Substitutions in a minibinder against a DUF2750 domain-containing protein

Target, a DUF2750 domain-containing protein from Pseudomonadota (possibly one domain of it): MSYRMHPKQLENVFALTSKQRYEHFISKVCDWEELWILEDNNENFLIITPQQDLEYLPVWPHADYALAFHEVYPSLKPSQIQLDTFLEIWLPNLNNDGLKAGVLPNLGTTVWNIDPLDLKEELENELKQYE

Starting binder, 68 residues: RLFVPPNDSEDEDARIIAVEITREEFEAARAVAGDRPLLFIEQPDGRIYLVVTYAEFKRLLAELAAAQ

The two are predicted to dock like this:
């Protein structure tokens, strides 16, 4: 289940800095325990590969942010990941593959690129506040 | 897994480059680009990369020079 997003929230969040959007991602993902990537119909997921050292998995805290990229990637759709699966499976696999997490990219140009094990630690630290 | 692979076109202007830039260059590039979608990758240690085609990089350099 995902929260309903007000139309102005997408515009407001996309106008934040990449660091501020990263902080928003941490908060929302820990609160709702879900996040989103882009996939095709064959369960292949989008990885952005500008150069080998800069490869990342784009991630969003709500499907509506990911859906904003439909005109860029018309064949892709938002796909939900449960937070426990993200922590236990996805982030370790990204680390093993030498990939970063690209947090809450906006249409205007910026992304916060973070080491997957550092992201895992920050999510786990945030979750302690809900104990 | 779906990749967006690196551009390997023989057209040099379509080739994608990544350039490490300073924060001052980041702010200047954003100011001249306006609404154009230039990809900036920011990292927690303060490093910033501009990712563009070579054609867009040349255009950006010309615009920065004109703004001085």
């Amino acid at each position: 289940m995902s929260y309903r997003m007000h139309p102005k929230q997408l515009e407001n969040v996309f106008a934040l800095t990449s660091k501020q959007r990263y902080e928003h991602f941490i908060s929302k993902v820990c609160d709702w325990e879900e996040l989103w990537i882009l996939e095709d119909n064959n369960e292949n997921f989008l990885i952005i590969t500008p150069q080998q050292d800069l490869e990342y998995l784009p991630v969003w805290p709500h499907a509506d942010y990911a859906l904003a990229f439909h005109e860029v990637y018309p064949s892709l759709k938002p796909s939900q990941i449960q937070l426990d699966t993200f922590l236990e499976i996805w982030l370790p696999n990204l680390n093993n593959d030498g990939l970063k997490a690209g947090v809450l990219p906006n249409l205007g140009t910026t992304v916060w690129n973070i080491d997957p094990l550092d992201l895992k630690e920050e999510l786990e630290n945030e979750l302690k506040q809900y104990e | 897994r779906l990749f967006v692979p690196p551009n390997d076109s023989e057209d040099e202007d379509a080739r994608i480059i990544a350039v490490e830039i300073t924060r001052e260059e980041f702010e200047a590039a954003r100011a001249v680009a306006g609404d154009r979608p230039l990809l900036f990758i920011e990292q927690p240690d303060g490093r910033i990369y501009l990712v563009v085609t070579y054609a867009e990089f040349k255009r950006l350099l010309a615009e920065l020079a004109a703004a001085q």

The site has two main parts. The binder's first strand pairs with the backbone of target Phe45, Ile47 and Thr49, beside a salt bridge from binder Arg1 to target Asp97. Its third strand pairs with target Thr109, Val111 and Asn113. Other binder side chains meet the target loop carrying Pro50, Gln51 and Leu54.

All structures and effects on binding described here come from computation, not experiment. Below, residues belong to the binder unless marked as the target's, and each round modifies the running best, initially the starting binder.

1. Phe40Val alters a third-strand residue that rests against target Thr110 and pairs with the backbone of target Thr109 and Val111. It probably impairs binding, by prediction, and is dropped. The variant cannot be placed reliably on the target. Valine suits strands but may be too small to replace the ring's packing.

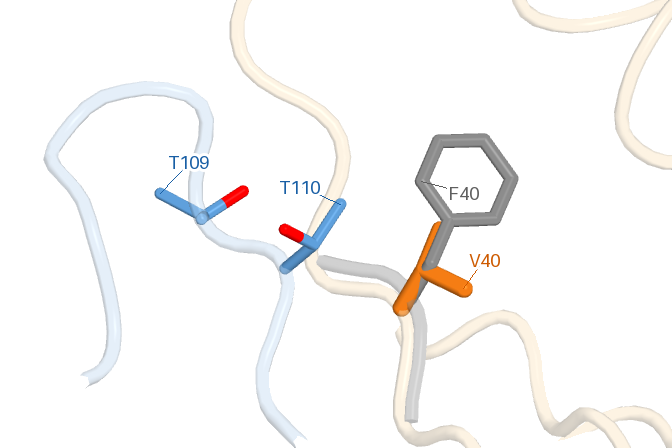
Phe40Val near target Thr109 and Thr110, with the old side chain in gray, the new one in orange and target residues in blue. The close-ups each come from a single predicted structure, whose polar contacts are dashed; only those that persist from model to model count as bonds in the text.

2. Pro5Met + Pro6Lys changes the loop after the first strand, where Pro5 grazes target Thr49 and Pro6 has no lasting contact. In the model, the pair is a gain for binding and enters the running best. Met5 makes a backbone hydrogen bond with target Thr49, Val4 packs against the same residue, and Phe3 reaches target Leu76. Removing prolines frees backbone amides and may let the strand settle, although neither substitution is tested alone.

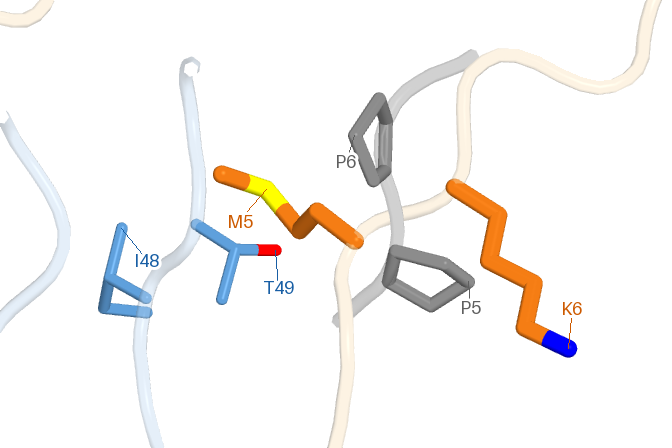
Pro5Met + Pro6Lys beside target Ile48 and Thr49.

3. Phe3Met replaces a first-strand ring lying against target Asp40, Asn44, Leu46 and Leu76. With this substitution, the complex is expected to form less readily, so Phe3 stays. Met3 trades target Asp40 for target Phe45 and pairs with the backbone of target Phe45 and Ile47, while Met5 also gains contacts. These additions do not explain the loss; a rigid ring may simply fit better than a flexible chain.

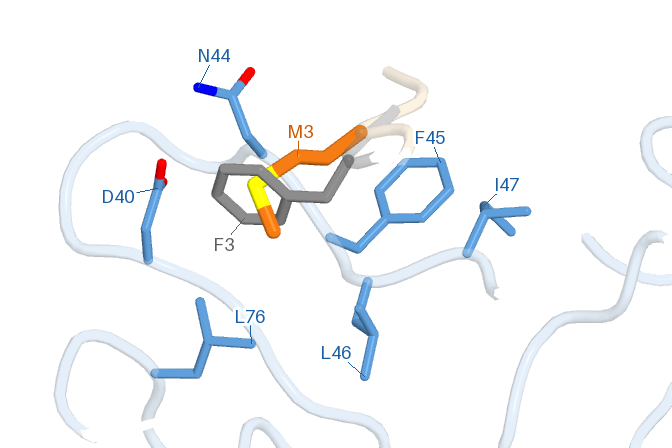
Phe3Met among target Asp40, Asn44, Phe45, Leu46, Ile47 and Leu76.

4. Phe3Ser + Met5Tyr replaces the same ring and the residue hydrogen-bonded to target Thr49. The pair is predicted to impair binding and is discarded. Ser3 contacts target Thr49, Tyr5 only brushes it, and Val4 stops packing against it. Contacts shift at the binder's N-terminus, where Arg1 gains a salt bridge to target Glu55. Lost ring packing and the lost hydrogen bond could both contribute.

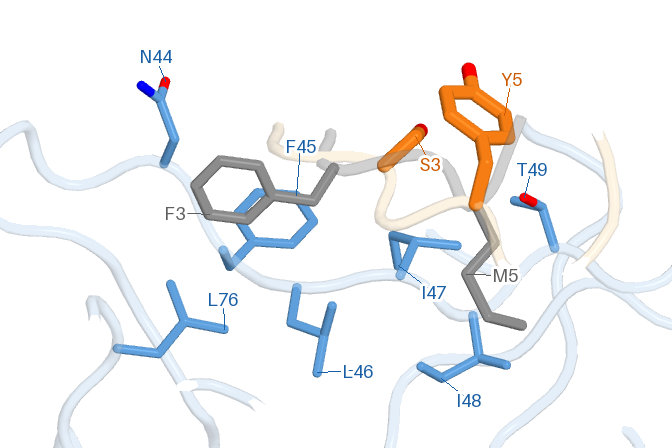
Phe3Ser + Met5Tyr along target Asn44 to Thr49, with target Leu76.

5. Glu42Leu + Pro44Asn affects the third strand and the following loop. Glu42 hydrogen-bonds to target Ser18, pairs with target Val111 and Asn113, and leans on target Trp112; Pro44 covers target Trp112 and Ile114. The computed result is a large loss for binding, and neither change is kept. No dependable bound arrangement emerges. Losing a polar partner for the serine, the proline's nonpolar packing, or both may be responsible.

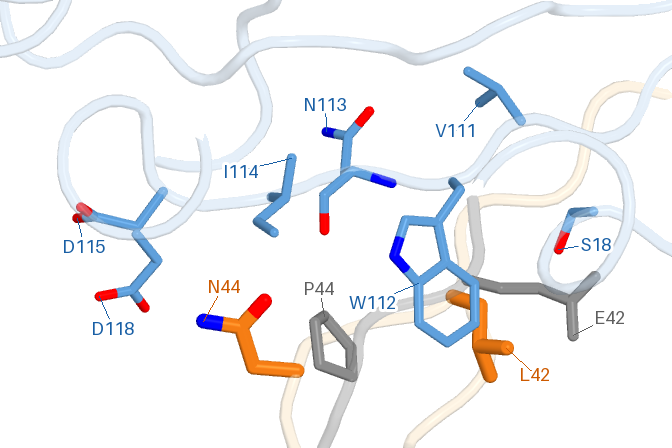
Glu42Leu + Pro44Asn, overlaid on the earlier design's pose, near target Ser18, Trp112 and Ile114.

6. Phe3Thr + Phe26Met removes the ring beside target Leu46 and Leu76 and a first-helix ring resting on target Thr110. The complex is predicted to form far less readily, and both phenylalanines remain. Thr3 touches target Thr49 instead, and Met26 has no persistent target contact. Aromatic packing disappears from both parts of the site, which plausibly explains the loss, but the two shares cannot be separated.

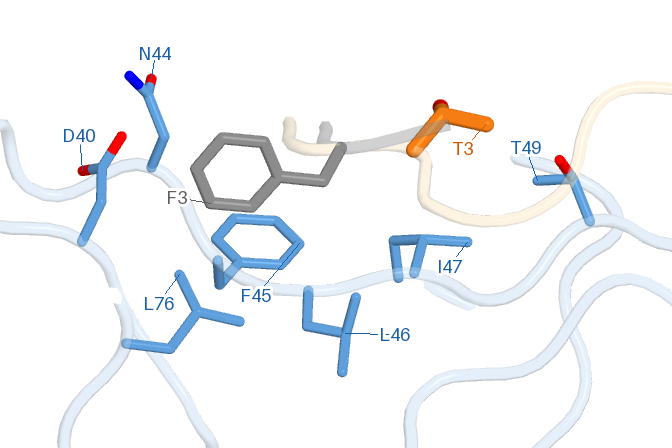
Phe3Thr with target Asp40, Asn44, Leu46, Thr49 and Leu76.

7. Met5Pro + Phe26Met changes the residue bonded to target Thr49 and, again, the ring on target Thr110. The model suggests that the pair impairs binding, and it is set aside. Pro5 lies against target Ile48 without the hydrogen bond, consistent with proline's lack of an amide hydrogen, and Met26 again loses touch with the target. Either defect could matter.

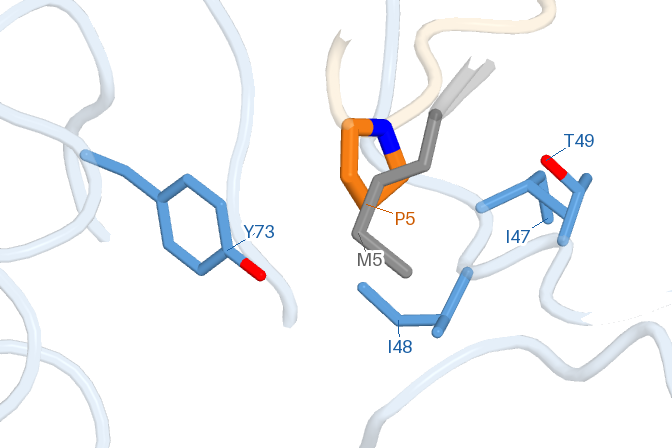
Met5Pro near target Ile47, Ile48, Thr49 and Tyr73.

8. Ile41Tyr enlarges a third-strand side chain nestled among target Tyr56, Val111 and Asn113. As modelled, it is a heavy loss for binding, so Ile41 is retained. The variant has no trustworthy position on the target. A long ring with a polar tip probably fits poorly where a compact, branched hydrophobe sits, and may disturb the adjacent strand pairing.

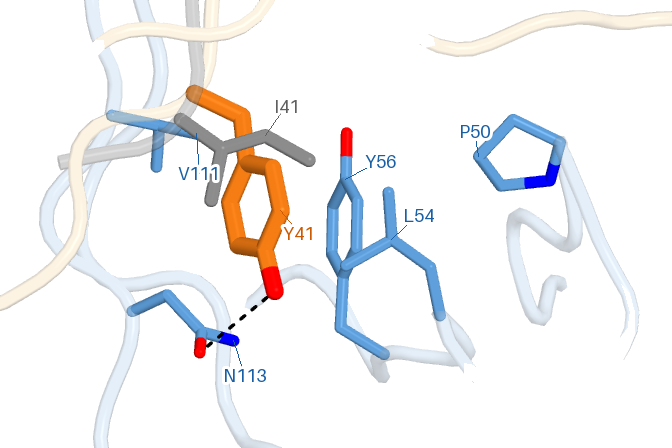
Ile41Tyr among target Tyr56, Val111 and Asn113.

9. Met5Tyr, now alone, replaces the loop residue bonded to target Thr49. The complex is expected to form much less readily, and Met5 stays. Tyr5 keeps the backbone hydrogen bond, while Phe3 loses target Leu76. So modest a change in contacts does not account for the size of the effect, which exceeds that seen together with Phe3Ser in round 4.

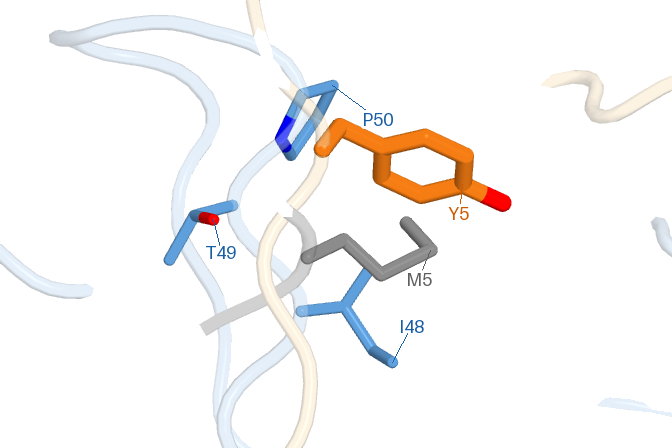
Met5Tyr beside target Ile48, Thr49 and Pro50.

10. Arg1Gln + Ile41Leu changes the N-terminal residue, here resting on target Asn44, and the isoleucine facing target Tyr56, Val111 and Asn113. The pair is predicted to impair binding severely and is dropped. No reliable complex is obtained. Leucine matches isoleucine in size but branches differently, so shape may matter at position 41, although the loss of arginine could equally contribute.

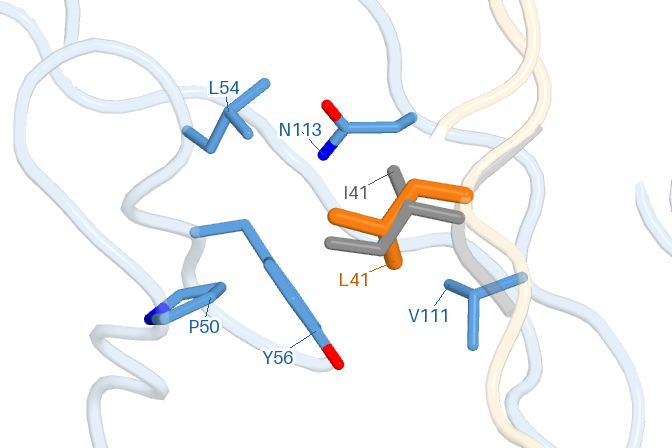
Ile41Leu with target Tyr56, Val111 and Asn113.

11. Leu38Gly removes the side chain of a third-strand residue that makes a backbone hydrogen bond with target Thr109. By computation, this is a major loss for binding, and Leu38 remains. The variant's placement is uncertain. Glycine can still make backbone bonds, so the likelier cause is a more flexible strand or poorer packing within the binder.

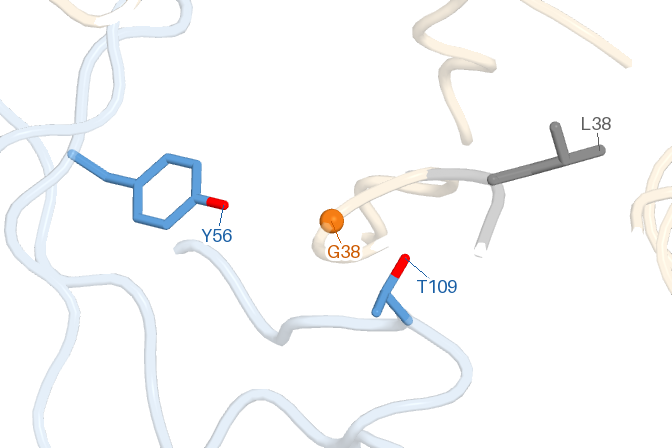
Leu38Gly, overlaid on the earlier design's pose, near target Tyr56 and Thr109.

12. Arg30Gln neutralizes a first-helix residue with no stable target contact. The complex is predicted to form more readily, and Gln30 joins the running best. It lightly touches target Thr110, while Arg1 leaves target Asn44, Phe3 leaves target Leu76, and Leu38 loses its bond to target Thr109. The contacts do not explain the gain; a shorter, uncharged side chain may be easier to accommodate at the interface rim.

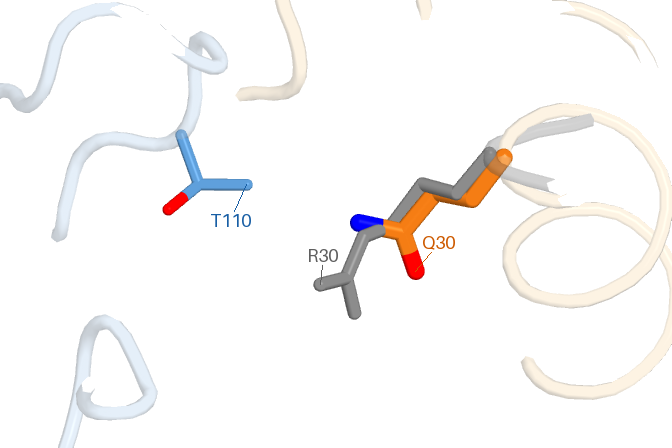
Arg30Gln near target Thr110.

13. Arg1Gln + Ala18Met replaces an arginine now just skimming target Glu43, Asn44 and Phe45, and a second-strand alanine against target Gln51. The pair is expected to impair binding greatly and is not kept. The model finds no convincing bound position. Methionine may be too long for the space by the target loop, or the arginine's charge may count despite its light contacts.

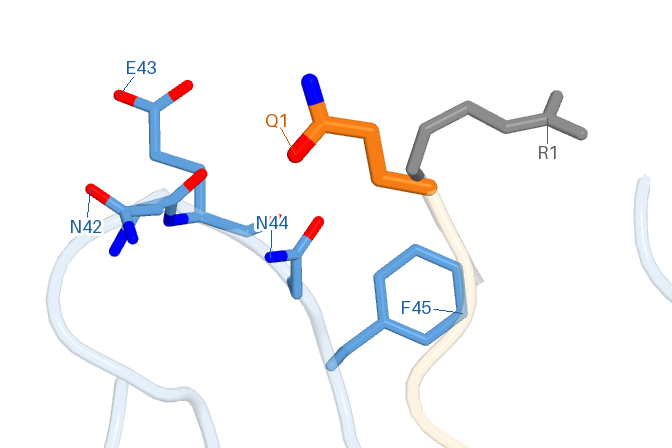
Arg1Gln beside target Asn42, Glu43, Asn44 and Phe45.

14. Leu2Pro alters a first-strand residue on the hydrophobic patch of target Phe45, Ile47 and Leu99. The prediction is a large loss for binding, so Leu2 stays. Pro2 retains only target Phe45, although Arg1 and Leu38 gain backbone bonds to target Glu43 and Thr109, respectively. Proline covers less of the patch and probably distorts the strand.

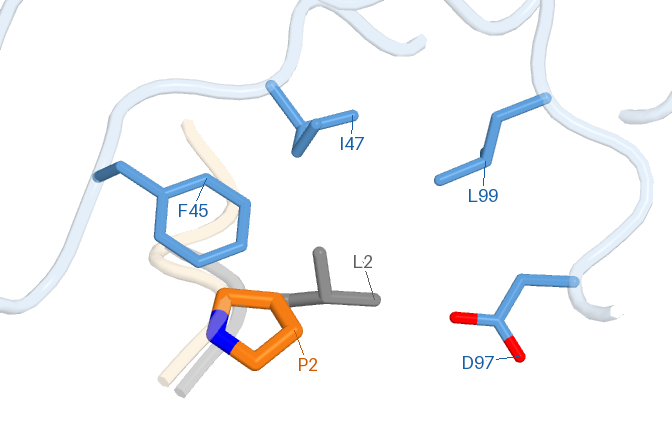
Leu2Pro with target Phe45, Ile47 and Leu99.

15. Leu39Met + Glu42Met changes two third-strand residues, the first packed against target Thr109 and the second bonded to target Ser18 and lying on target Trp112. The modelled complex forms far less readily, and the pair is discarded. Met39 reaches target Tyr56 and makes a backbone bond with target Thr109. Met42 preserves the strand pairing and touches target Ser18 without hydrogen-bonding to it. That missing bond is a plausible cause, consistent with round 5, but neither round isolates Glu42.

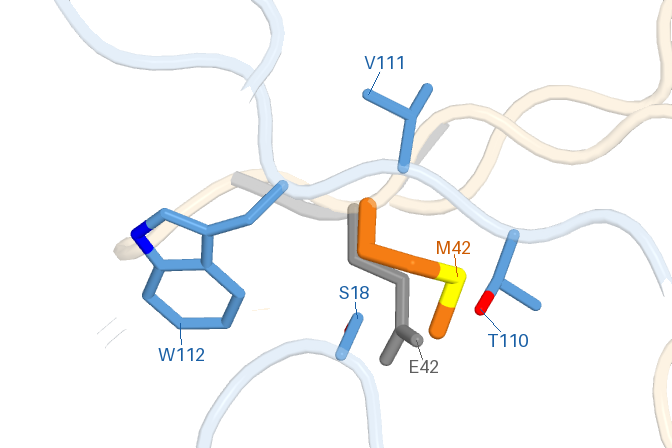
Glu42Met near target Ser18, Val111 and Trp112.

16. Met5Tyr again replaces the residue bonded to target Thr49, this time with Gln30 present. It is predicted to impair binding sharply, leaving the running best unchanged. Tyr5 packs against target Ile48 and pairs with the backbone of target Thr49, so the contacts offer no explanation. Taken with rounds 4 and 9, this suggests that the loop accommodates a bulky ring poorly.

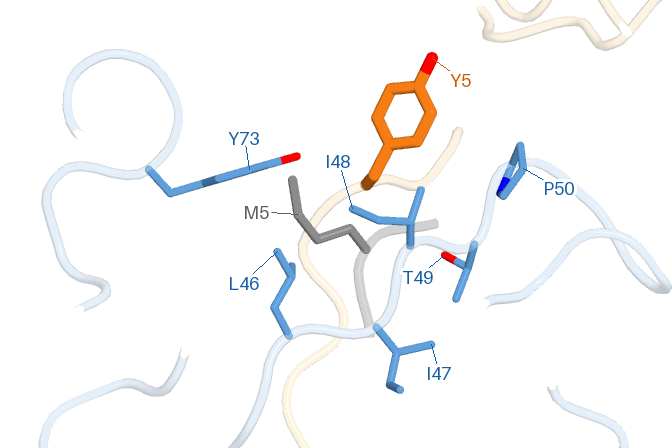
Met5Tyr along target Leu46 to Pro50, with target Tyr73.

17. Ala18Val enlarges the second-strand residue touching target Gln51. On the computed evidence, it is a gain for binding and is carried forward. Val18 contacts both target Pro50 and Gln51, Met5 also reaches target Pro50, and Arg1 settles against target Ile47 and Asp97. A short, branched side chain suits a strand and probably fills spare room beside the target loop.

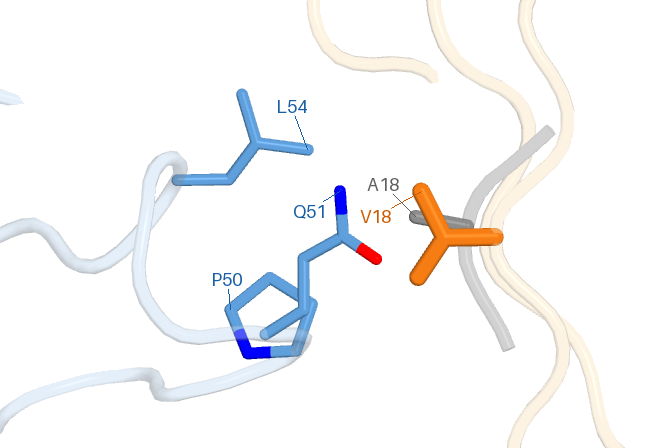
Ala18Val beside target Pro50, Gln51 and Leu54.

18. Arg1Gln + Val18Ala replaces an arginine that now lies on target Phe45 and Ile47 and forms a salt bridge with target Asp97, together with the valine on target Pro50 and Gln51. The complex is expected to form much less readily, and both changes are dropped. Gln1 keeps only target Phe45, Ala18 keeps only target Gln51, and Leu2 and Phe3 lose some packing. Reversing round 17 presumably explains part of the loss, and the missing salt bridge may add to it.

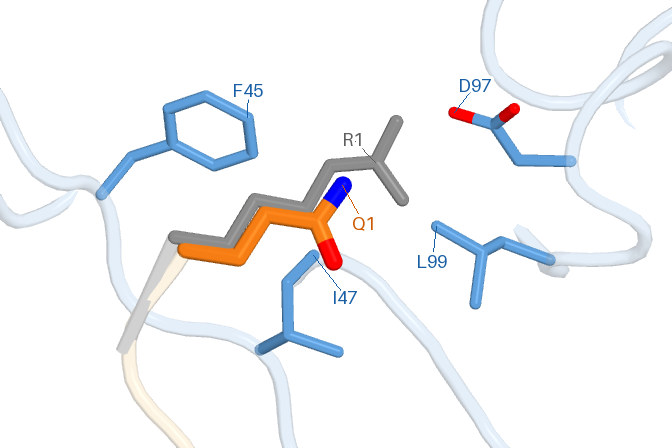
Arg1Gln with target Phe45, Ile47, Asp97 and Leu99.

The best design overall carries Pro5Met + Pro6Lys + Ala18Val + Arg30Gln. It is predicted to bind far better than the starting binder, and its interface is modelled with confidence.

Final binder: RLFVMKNDSEDEDARIIVVEITREEFEAAQAVAGDRPLLFIEQPDGRIYLVVTYAEFKRLLAELAAAQ

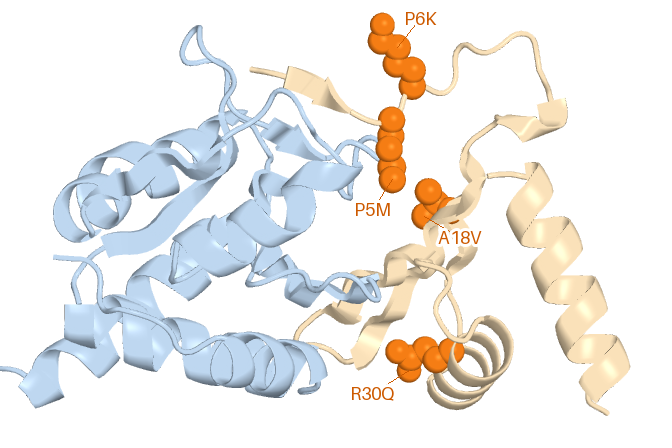
The whole final complex, with the target in pale blue, the binder in pale orange and side chains that differ from the start as orange spheres.

The predictions favor a binder that pairs one strand with target Phe45 to Thr49 and another with target Thr109 to Asn113. In and around the first, they favor hydrophobic Leu2, aromatic Phe3 and flexible Met5 (introduced with Lys6), with Val4 supplying backbone bonds. In the other, they favor Leu38, aromatic Phe40 against target Thr110, and compact, branched Ile41 against target Tyr56 and Val111. Valine at position 18 suits target Pro50 and Gln51, and neutral glutamine is preferred to arginine at position 30.

Also apparently worth keeping are positively charged Arg1 near target Asp97, the Phe26 ring on target Thr110, hydrogen-bonding Glu42 at target Ser18 and Pro44 on target Trp112, although each is changed only in combination. The predictions disfavor proline at position 2, glycine at 38, valine at 40 and tyrosine at 5 or 41, and extra contacts alone do not ensure better modelled binding.